# Mutational analysis of an antibody Fv designed against a Mesorhizobium DUF3606 protein

A helical glutamate, surrounded by loops from both antibody chains, was the most distinctive residue of the site on the target, a DUF3606 domain-containing protein from an unclassified Mesorhizobium. All structures and binding outcomes described here were computed, and none was measured.

Target sequence: MQLPSTSLGYPYDVEAFGEKHGISREAAEVILHTNGPSRQKCDSAARSFVDFRNLREATVKPPAPSIK

Starting Fv: VH: EVQLVQSGAEVKKPGSSVKVSCKASGGTLIIDVISWVRQAPGQGLEWMGGIILFFDKINYAQKFQGRVTITADESTSTAYMELSSLRSEDTAVYYCARLDLLYPDVSPSWGQGTLVTVSS VL: NFMLTQPHSVSESPGKTVTISCTRSSGSIGYNDVYWYQQRPGSAPTTVIYRNNKRPSGVPDRFSGSIDSSSNSASLTISGLKTEDEADYYCQSYDSGLTYYVFGGGTKLTVL

A model of the two together, with the target as the first chain:
Amino acid sequence: MQLPSTSLGYPYDVEAFGEKHGISREAAEVILHTNGPSRQKCDSAARSFVDFRNLREATVKPPAPSIK
Amino acid sequence: EVQLVQSGAEVKKPGSSVKVSCKASGGTLIIDVISWVRQAPGQGLEWMGGIILFFDKINYAQKFQGRVTITADESTSTAYMELSSLRSEDTAVYYCARLDLLYPDVSPSWGQGTLVTVSS
Amino acid sequence: NFMLTQPHSVSESPGKTVTISCTRSSGSIGYNDVYWYQQRPGSAPTTVIYRNNKRPSGVPDRFSGSIDSSSNSASLTISGLKTEDEADYYCQSYDSGLTYYVFGGGTKLTVL
């Protein structure tokens, strides 16, 4: 049994994970927090997030840089 | 540019509820962090909670747990914040704010604010 | 949870430089991005710095953001102060997994 103060660490560095998948640091933080400690689950969740972006860009205009 | 347009000002009696809407134009809500922040007269910004539809994630500040409900409707690109059991201390301007999670070079944006006045 | 502490007020003359601090009470300031918002009286906040040091389009380059790990703080620096910069300024960060946002108490900038 792990101690309450010993959290499951993120399987990747947050900044590096964001760069790996081309997502914001905040998105990387949410994905790692939710899907860790498994690298496979984190990578799969990130790919799903990016796939949603790609599908939307194929069917709609890209979001504006500001506010979006 | 995505703009956030909030519903109009409301005057409410103590004990009632208010539901404020926040419509995003020119974009989608599903991949965004939508936060609700209030500001009582002469006071600072106070985070109430937020929603991320894509991750099925809703969080509330502990102060508001049990009184606030945050929802969003992707089909209308509209987020909602409902605050129940209103008291005079809930008189404030209520803002929604948006952070884009997909694009790291997009800055956060704010709605225009909704004044909620709670008086008998 | 952690707190973000800002000075209640700062003042400086037009043309000068002011720095507004934002000190994190626990955990490293570098763990989570810091955002800065400007709010003029009667108006909604607007973003002047996001993700520690980035400026949105339309924000003058005299606004800059920085992180100092030794004091565990973020700073908003405004050079070449103009009277239009007179406003309240808030820093904001988040906790692990964006579980919640944390706002600083705000700083009133007076340009004398």
């Amino acid at each position: 049994m792990q101690l309450p103060s010993t959290s499951l660490g993120y399987p990747y560095d947050v900044e590096a994970f964001g760069e790996k998948h081309g997502i914001s640091r905040e998105a990387a933080e949410v994905i790692l927090h939710t899907n860790g400690p498994s690298r496979q689950k984190c990578d799969s969740a990130a790919r799903s997030f990016v796939d949603f972006r790609n599908l939307r860009e194929a069917t709609v205009k890209p979001p504006a840089p500001s506010i979006k | 540019e995505v703009q956030l347009v909030q519903s109009g000002a409301e005057v409410k009696k103590p004990g009632s509820s208010v539901k404020v809407s926040c419509k995003a134009s020119g974009g989608t809500l599903i991949i965004d962090v939508i936060s609700w922040v209030r500001q009582a007269p002469g006071q600072g910004l106070e985070w109430m909670g937020g929603i991320i539809l894509f991750f099925d994630k809703i969080n509330y500040a502990q102060k508001f747990q049990g009184r606030v409900t945050i929802t969003a409707d992707e089909s209308t690109s509209t987020a909602y914040m409902e605050l129940s059991s209103l008291r005079s201390e809930d008189t404030a301007v209520y803002y929604c704010a948006r952070l884009d999670l997909l694009y790291p070079d997009v800055s956060p944006s704010w709605g225009q604010g909704t004044l909620v006045t709670v008086s008998s | 949870n952690f707190m973000l502490t800002q000075p209640h007020s700062v003042s400086e003359s037009p043309g000068k430089t002011v720095t507004i601090s934002c000190t994190r009470s626990s955990g490293s300031i570098g763990y989570n991005d810091v955002y800065w918002y400007q709010q003029r009286p009667g108006s909604a906040p607007t973003t002047v710095i996001y993700r520690n040091n980035k400026r949105p389009s339309g924000v003058p380059d005299r606004f800059s953001g920085s992180i100092d790990s030794s004091s565990n703080s973020a700073s908003l620096t405004i050079s070449g102060l103009k009277t239009e910069d007179e406003a309240d300024y808030y820093c904001q960060s988040y906790d692990s997994g964006l579980t919640y946002y944390v706002f600083g108490g705000g700083t009133k900038l007076t340009v004398l």

Binder residues carry the prefix H: (heavy chain) or L: (light chain), and target residues have none. Numbering is sequential along each chain.

In the starting model, that glutamate, Glu26, accepted a hydrogen bond from L:Tyr35, formed a salt bridge with L:Arg51 and lay against H:Leu99, H:Leu101, L:Tyr94 and L:Leu98. Nearby, CDR-H1 and CDR-H2 covered a hydrophobic patch of Val30, Ile31, Phe49 and Phe52, while CDR-H3 reached Arg53 and Glu57. Each mutant was made from, and compared with, the best design so far.

## H:Thr28Trp, H:Leu102His and L:Ser96Asn

The first mutant had tryptophan in place of H:Thr28, histidine in place of H:Leu102 and asparagine in place of L:Ser96. The leucine had rested on Arg53, while the threonine had grazed Arg56 and the serine Tyr10, Glu29 and His33. The combination was predicted to be neutral and was not kept. In a shifted pose, the tryptophan reached Arg56 and Val60, the asparagine met Leu8, and the histidine added Phe49 contact and a backbone hydrogen bond to Arg53. The extra contacts brought no evident gain.

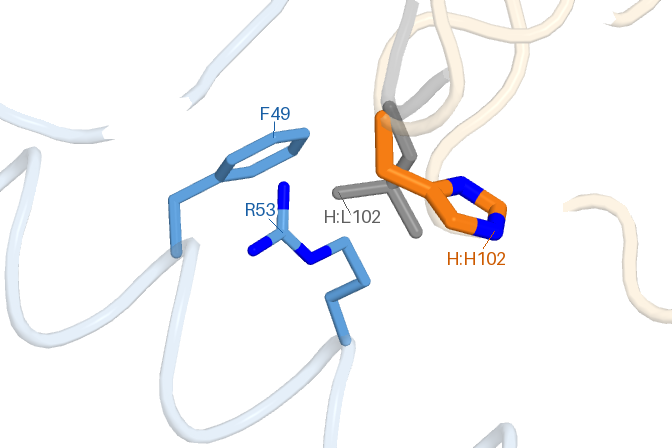
Histidine (orange) in place of H:Leu102 (gray), with target residues Phe49 and Arg53 in blue. Dashes in these pictures mark polar contacts in a single prediction; the discussion ignores those that don't recur across predictions.

## H:Phe55Val, H:Ser109Leu and L:Gly97Lys

Valine in place of H:Phe55 was combined with leucine in place of H:Ser109 and lysine in place of L:Gly97. The phenylalanine had covered Val30, Ile31 and Phe49, the glycine backbone had bonded to Glu29, and the serine had made no lasting contact. This mutant came out far behind in the prediction. No reliable pose emerged, so lost aromatic packing and crowding near Glu29 were only possible explanations.

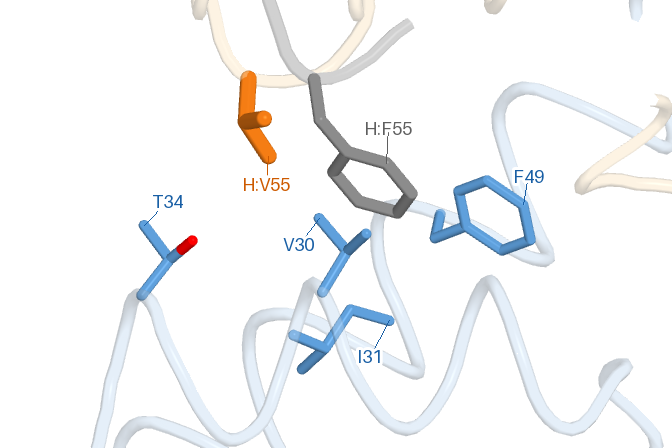
Valine in place of H:Phe55, with Val30, Ile31, Thr34 and Phe49.

## H:Leu102Lys

Lysine was introduced alone in place of H:Leu102, which had lain against Arg53. The mutant outperformed the starting design in silico and was carried forward. The lysine kept that packing and hydrogen-bonded to Arg53 through its backbone. As the pose shifted, H:Ile31 reached Arg53, L:Asp33 formed a salt bridge with Arg25, and H:Ile52 left Val30. Histidine had made the same backbone bond in a neutral mutant, so the wider adjustment may have mattered more than that bond.

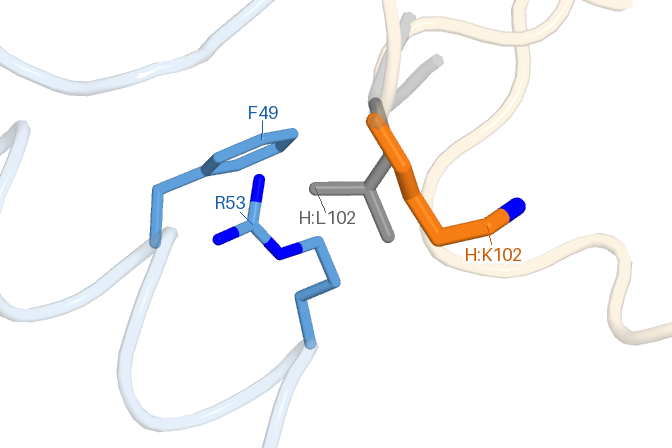
Lysine in place of H:Leu102, beside Phe49 and Arg53.

## H:Ile58Thr

This mutant carried threonine in place of H:Ile58, a CDR-H2 residue without persistent target contact. The prediction was essentially unchanged, and isoleucine stayed. Threonine also stood clear of the target, which probably explained the tolerance.

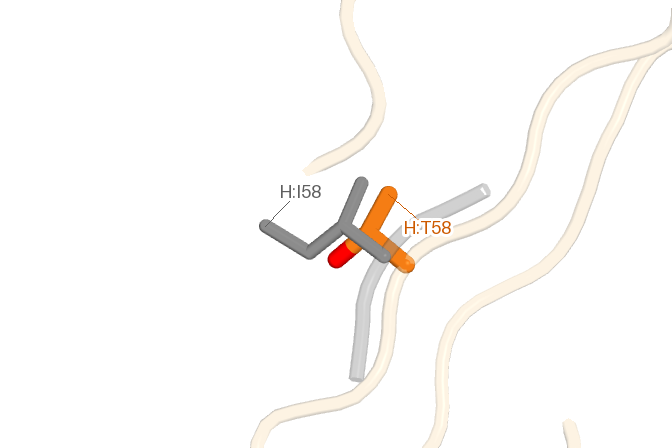
Threonine in place of H:Ile58, with no target residue near enough to show.

## H:Ile31Val

Valine was placed in CDR-H1 in place of H:Ile31, which had contacted Phe49, Phe52 and Arg53. It came out level in the prediction and was not adopted. The shorter side chain lost Arg53 but retained both phenylalanines, apparently enough to preserve the fit.

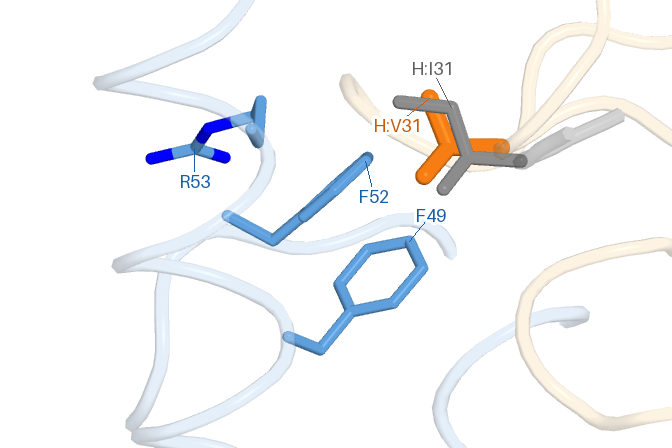
Valine in place of H:Ile31, with Phe49, Phe52 and Arg53.

## H:Ile30Met, L:Tyr31Glu and L:Thr99Leu

The mutations were methionine in place of H:Ile30, glutamate in place of L:Tyr31 and leucine in place of L:Thr99. The isoleucine had touched Phe52, the tyrosine Thr6 and, by its backbone, Arg25, and the threonine had brushed His33. Together they were expected to reduce affinity. Methionine kept Phe52, glutamate kept the Arg25 bond and met Ser5, and leucine reached Glu26 and Val30. However, L:Gly97 and L:Leu98 both lost Glu29, suggesting that CDR-L3 had been unseated.

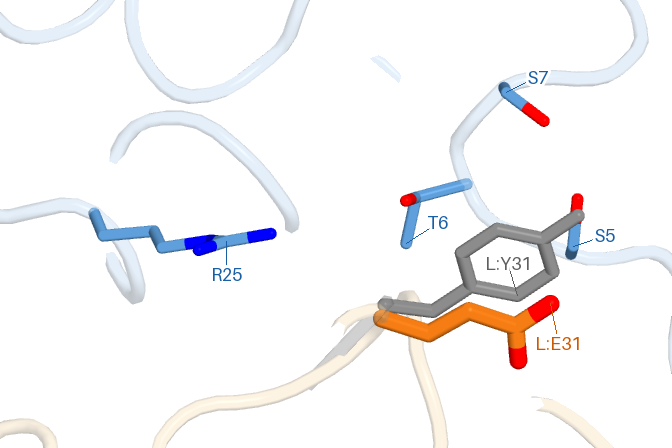
Glutamate in place of L:Tyr31, near Ser5, Thr6, Ser7 and Arg25.

## H:Ile31Leu

Leucine in place of H:Ile31 again altered the side chain facing Phe49, Phe52 and Arg53. The mutation was predicted to be beneficial and was retained. Leucine touched the same residues, so the contacts alone did not explain the gain. Isoleucine and valine both branch next to the backbone, and leucine's more distant branch may have fitted the aromatic rings better.

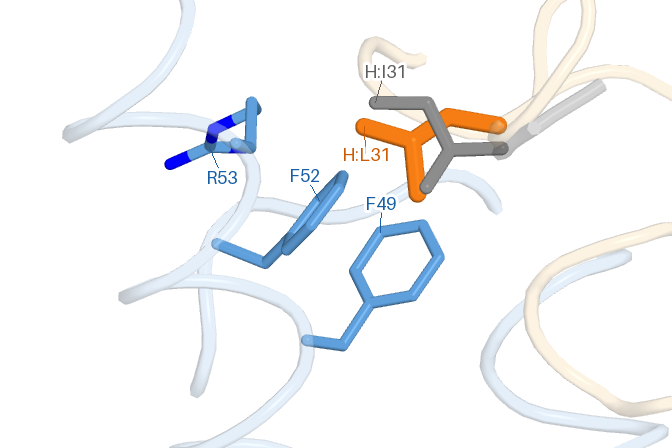
Leucine in place of H:Ile31, with Phe49, Phe52 and Arg53.

## H:Leu99Lys

Lysine in place of H:Leu99 put a positive charge at a position that had packed against Glu26. The mutant performed about equally in silico and was set aside. The lysine only skimmed Glu26 and formed no salt bridge, while H:Lys57 gained contact with Val30. Proximity to an opposite charge was evidently not enough.

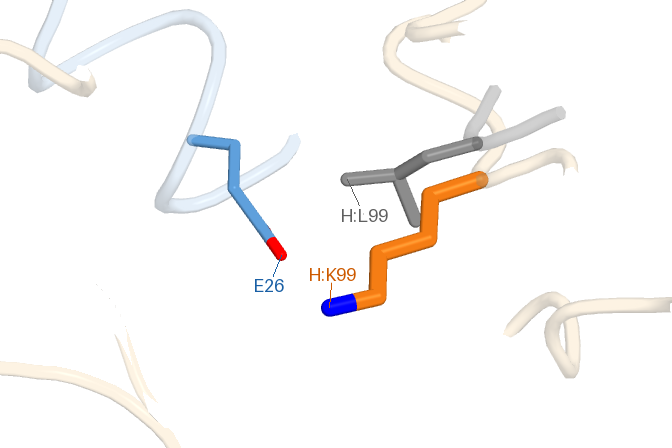
Lysine in place of H:Leu99, beside Glu26.

## H:Phe54Tyr, H:Asp100Asn and L:Tyr31Trp

This mutant combined tyrosine in place of H:Phe54, asparagine in place of H:Asp100 and tryptophan in place of L:Tyr31. The original residues had, respectively, covered Phe49 and Phe52, grazed Ser24, and made a backbone bond to Arg25. No appreciable change in affinity was expected, and none of the mutations was kept. Those contacts persisted, as is common with conservative substitutions. The new tyrosine also bonded to the Phe49 backbone, a gain perhaps offset by H:Leu101 leaving Phe49.

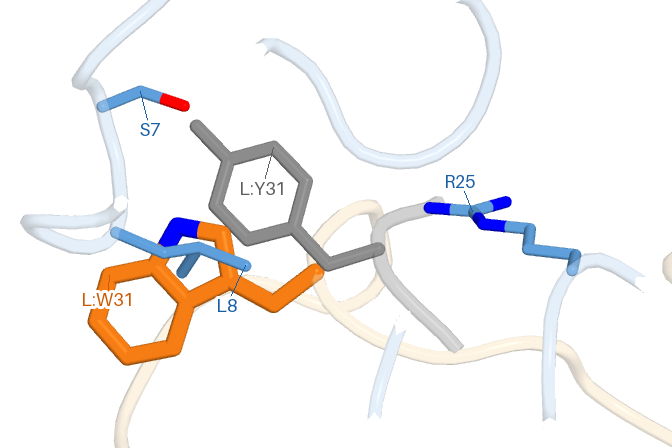
Tryptophan in place of L:Tyr31, near Ser7, Leu8 and Arg25.

## H:Leu99Gln, H:Asp100Asn and L:Tyr31Asp

Glutamine in place of H:Leu99 accompanied asparagine in place of H:Asp100 and aspartate in place of L:Tyr31, at positions that had met Glu26, Ser24 (marginally) and Arg25. The mutant underperformed in silico. Glutamine hydrogen-bonded to Glu26, but the salt bridge from L:Arg51 to that residue disappeared, possibly a poor exchange. The Arg25 backbone bond survived. Both mutants with an acid at L:31 had fallen behind, although neither isolated its effect.

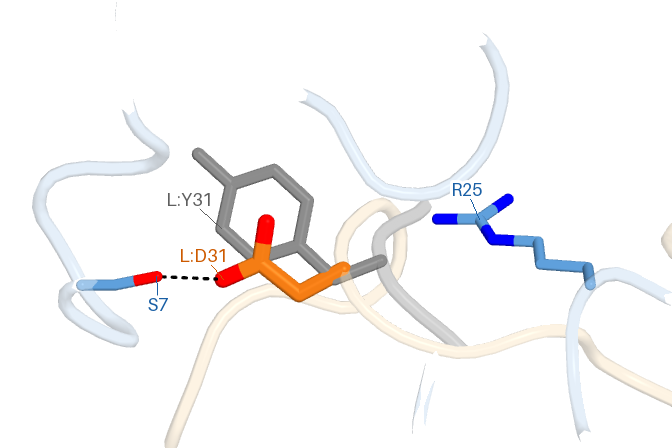
Aspartate in place of L:Tyr31, with Ser7 and Arg25.

## H:Thr28Asp, L:Asp95Arg and L:Gly97Met

Here aspartate stood in place of H:Thr28, arginine in place of L:Asp95 and methionine in place of L:Gly97. H:Thr28 had lightly touched Arg56 and L:Asp95 Glu29, to which the glycine backbone had bonded. The set was predicted to be strongly deleterious. The new aspartate paired with Arg56, methionine kept the Glu29 bond while reaching Glu26 and Val30, and arginine found no stable partner. Backbone bonds from H:Leu101 to Ser24 and L:Gly30 to Arg25 were lost, as was L:Leu98 packing against Glu26. Disruption at the center probably outweighed the new salt bridge.

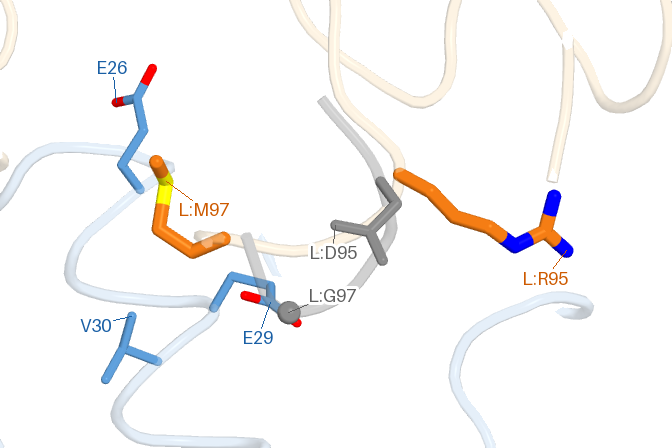
Methionine in place of L:Gly97 and arginine in place of L:Asp95, near Glu26, Glu29 and Val30, with the old binder superimposed on the new pose.

## H:Lys102Tyr

Tyrosine was tested in place of H:Lys102, which had engaged Arg53 by packing and a backbone bond. It came out behind in the prediction. The ring touched Ile23, Phe49, Val50 and Arg53, but its backbone bonded to Ser24 instead of Arg53, and H:Leu101 lost Phe49. The bulky side chain may have gained its contacts by distorting CDR-H3.

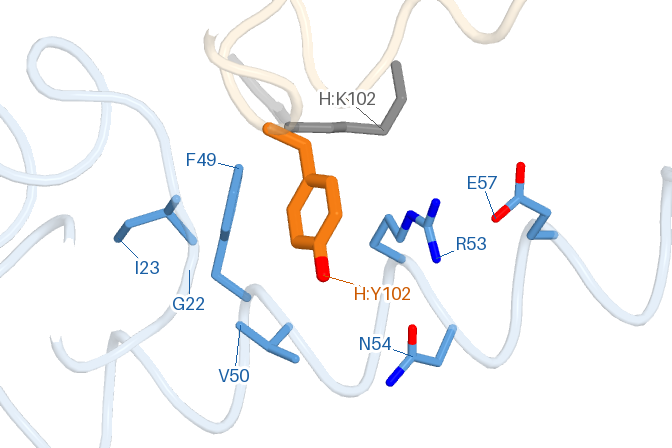
Tyrosine in place of H:Lys102, among residues including Ile23, Phe49, Val50 and Arg53.

## H:Tyr103Leu

Leucine in place of H:Tyr103 removed a ring that had lain on Arg53. The mutation was expected to reduce affinity. Leucine made only glancing contact with Ser24, and backbone bonds were lost from H:Leu101 to Ser24 and from L:Gly30 and L:Tyr31 to Arg25. Aromatic rings pack well against arginine, and this one may have helped position both chains.

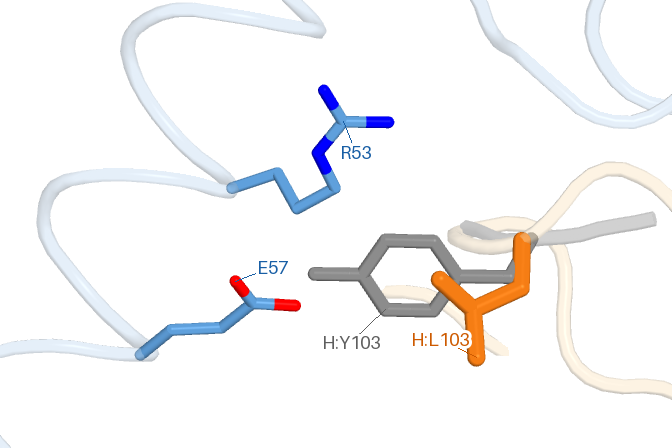
Leucine in place of H:Tyr103, with Arg53 and Glu57.

## H:Lys102Leu, L:Asp33Tyr and L:Ser96Gly

Leucine returned in place of H:Lys102, alongside tyrosine in place of L:Asp33 and glycine in place of L:Ser96. The lysine had engaged Arg53, the aspartate had paired with Arg25 despite lying close to Glu26, and the serine had touched Leu8. In silico, the mutant underperformed the best design so far. Leucine contacted Phe49 and Arg53, tyrosine covered Arg25 and Glu26, and the glycine backbone bonded to His33. These contacts apparently did not make up for losing the Arg25 salt bridge, the Arg53 hydrogen bond and the bond between the H:Leu101 and Ser24 backbones.

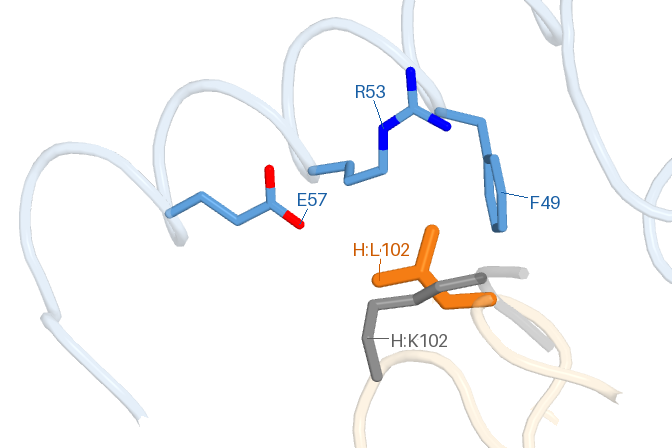
Leucine in place of H:Lys102, with Phe49, Arg53 and Glu57.

## L:Tyr35Asn

Asparagine was introduced in place of L:Tyr35, a hydrogen-bond partner of Glu26. This single mutation was predicted to be deleterious. Although polar, asparagine made no consistent target contact, probably because it was too short to reach the carboxylate. The H:Leu101 bond to the Ser24 backbone also disappeared.

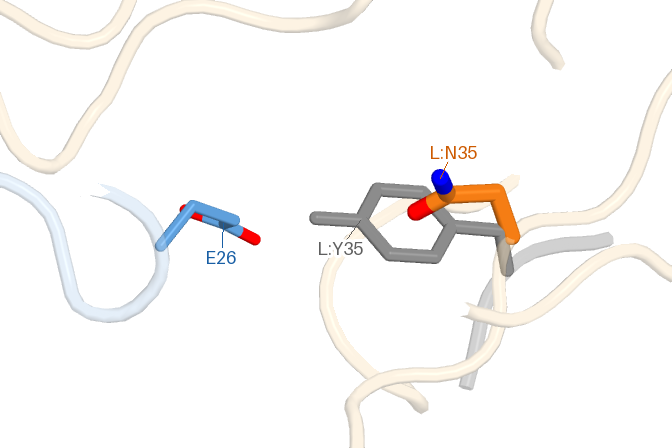
Asparagine in place of L:Tyr35, with Glu26.

## H:Thr28Ile, L:Asn32Phe and L:Asn52Tyr

This mutant had isoleucine in place of H:Thr28, phenylalanine in place of L:Asn32 and tyrosine in place of L:Asn52. The old residues had scarcely reached Arg56, Glu29 and Arg25, respectively. It came out ahead in the prediction, and all three mutations were kept. Isoleucine lay along Arg56, Glu57 and Val60, phenylalanine met Leu8, and tyrosine remained marginal at Arg25. H:Lys102 gained Glu57 and H:Pro104 gained Ile23, although L:Gly30 lost its Arg25 bond. Nonpolar packing at the rim was a plausible cause, but no mutation could be credited alone.

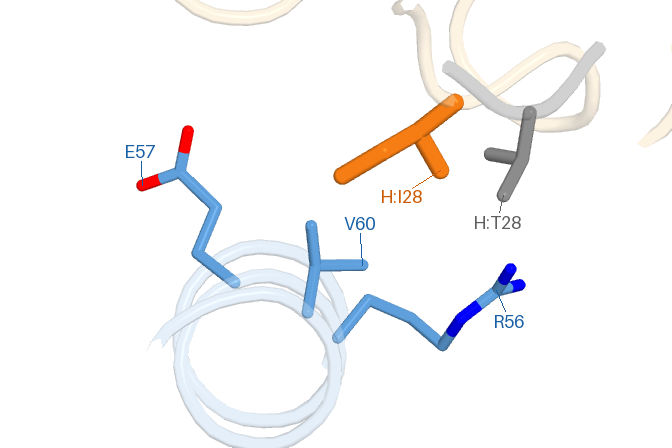
Isoleucine in place of H:Thr28, with Arg56, Glu57 and Val60.

## H:Leu99Gly, L:Arg51Met and L:Gly97Tyr

Glycine in place of H:Leu99 was joined by methionine in place of L:Arg51 and tyrosine in place of L:Gly97. The leucine had rested on Glu26, the arginine by then had only brushed Arg25, and the L:Gly97 backbone had bonded to Glu29. Affinity was expected to fall sharply. The first two positions lost touch with the target, and tyrosine lay on Val30 and His33 without the Glu29 bond. Reduced enclosure of Glu26 and added bulk in CDR-L3 may both have contributed.

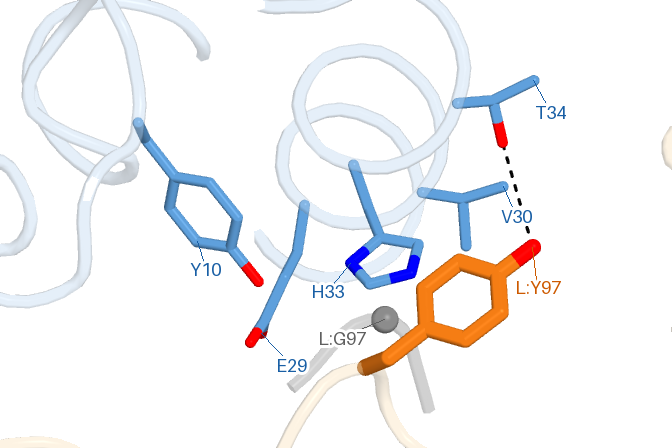
Tyrosine in place of L:Gly97, near Tyr10, Glu29, Val30, His33 and Thr34.

## The final design and the preferences of the site

The best design overall carried isoleucine in place of H:Thr28, leucine in place of H:Ile31, lysine in place of H:Leu102, phenylalanine in place of L:Asn32 and tyrosine in place of L:Asn52. It came out far ahead of the starting Fv in the prediction, with a confidently modelled interface.

Final Fv: VH: EVQLVQSGAEVKKPGSSVKVSCKASGGILILDVISWVRQAPGQGLEWMGGIILFFDKINYAQKFQGRVTITADESTSTAYMELSSLRSEDTAVYYCARLDLKYPDVSPSWGQGTLVTVSS VL: NFMLTQPHSVSESPGKTVTISCTRSSGSIGYFDVYWYQQRPGSAPTTVIYRYNKRPSGVPDRFSGSIDSSSNSASLTISGLKTEDEADYYCQSYDSGLTYYVFGGGTKLTVL

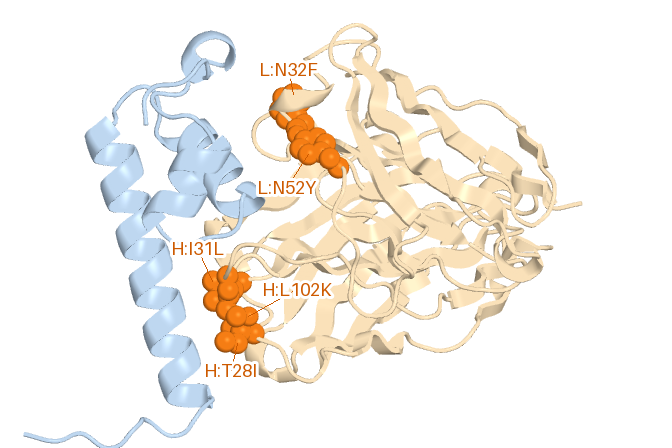
The final complex, with the target in pale blue, the binder in pale orange and side chains that differ from the start as orange spheres.

On the Phe49 and Phe52 patch, the predictions favored hydrophobic side chains: leucine over isoleucine or valine at H:31, alongside aromatic rings at H:54 and H:55. Beside Arg53 and Glu57, they favored lysine over leucine or tyrosine at H:102, and tyrosine over leucine at H:103. Isoleucine at H:28 and phenylalanine at L:32 extended the packing toward Val60 and Leu8, though they were supported only as part of a combination.

Around Glu26, the predictions favored the long reach of L:Tyr35. The best design also retained packing from H:Leu101, L:Tyr94 and L:Leu98, the L:Asp33 salt bridge to Arg25, and backbone bonds to Ser24, Arg25 and Glu29. Changes at H:58 and lysine at H:99 were tolerated without benefit in the single mutants tested.

The predictions disfavored mutants with an acid at L:31 and, strongly, every mutant that replaced L:Gly97, although these mutations always came with others. Loss of the bond between the H:Leu101 and Ser24 backbones also recurred among mutants that fell behind. Overall, added packing was favored only where the central hydrogen bonds to Ser24, Glu26 and Glu29 remained intact.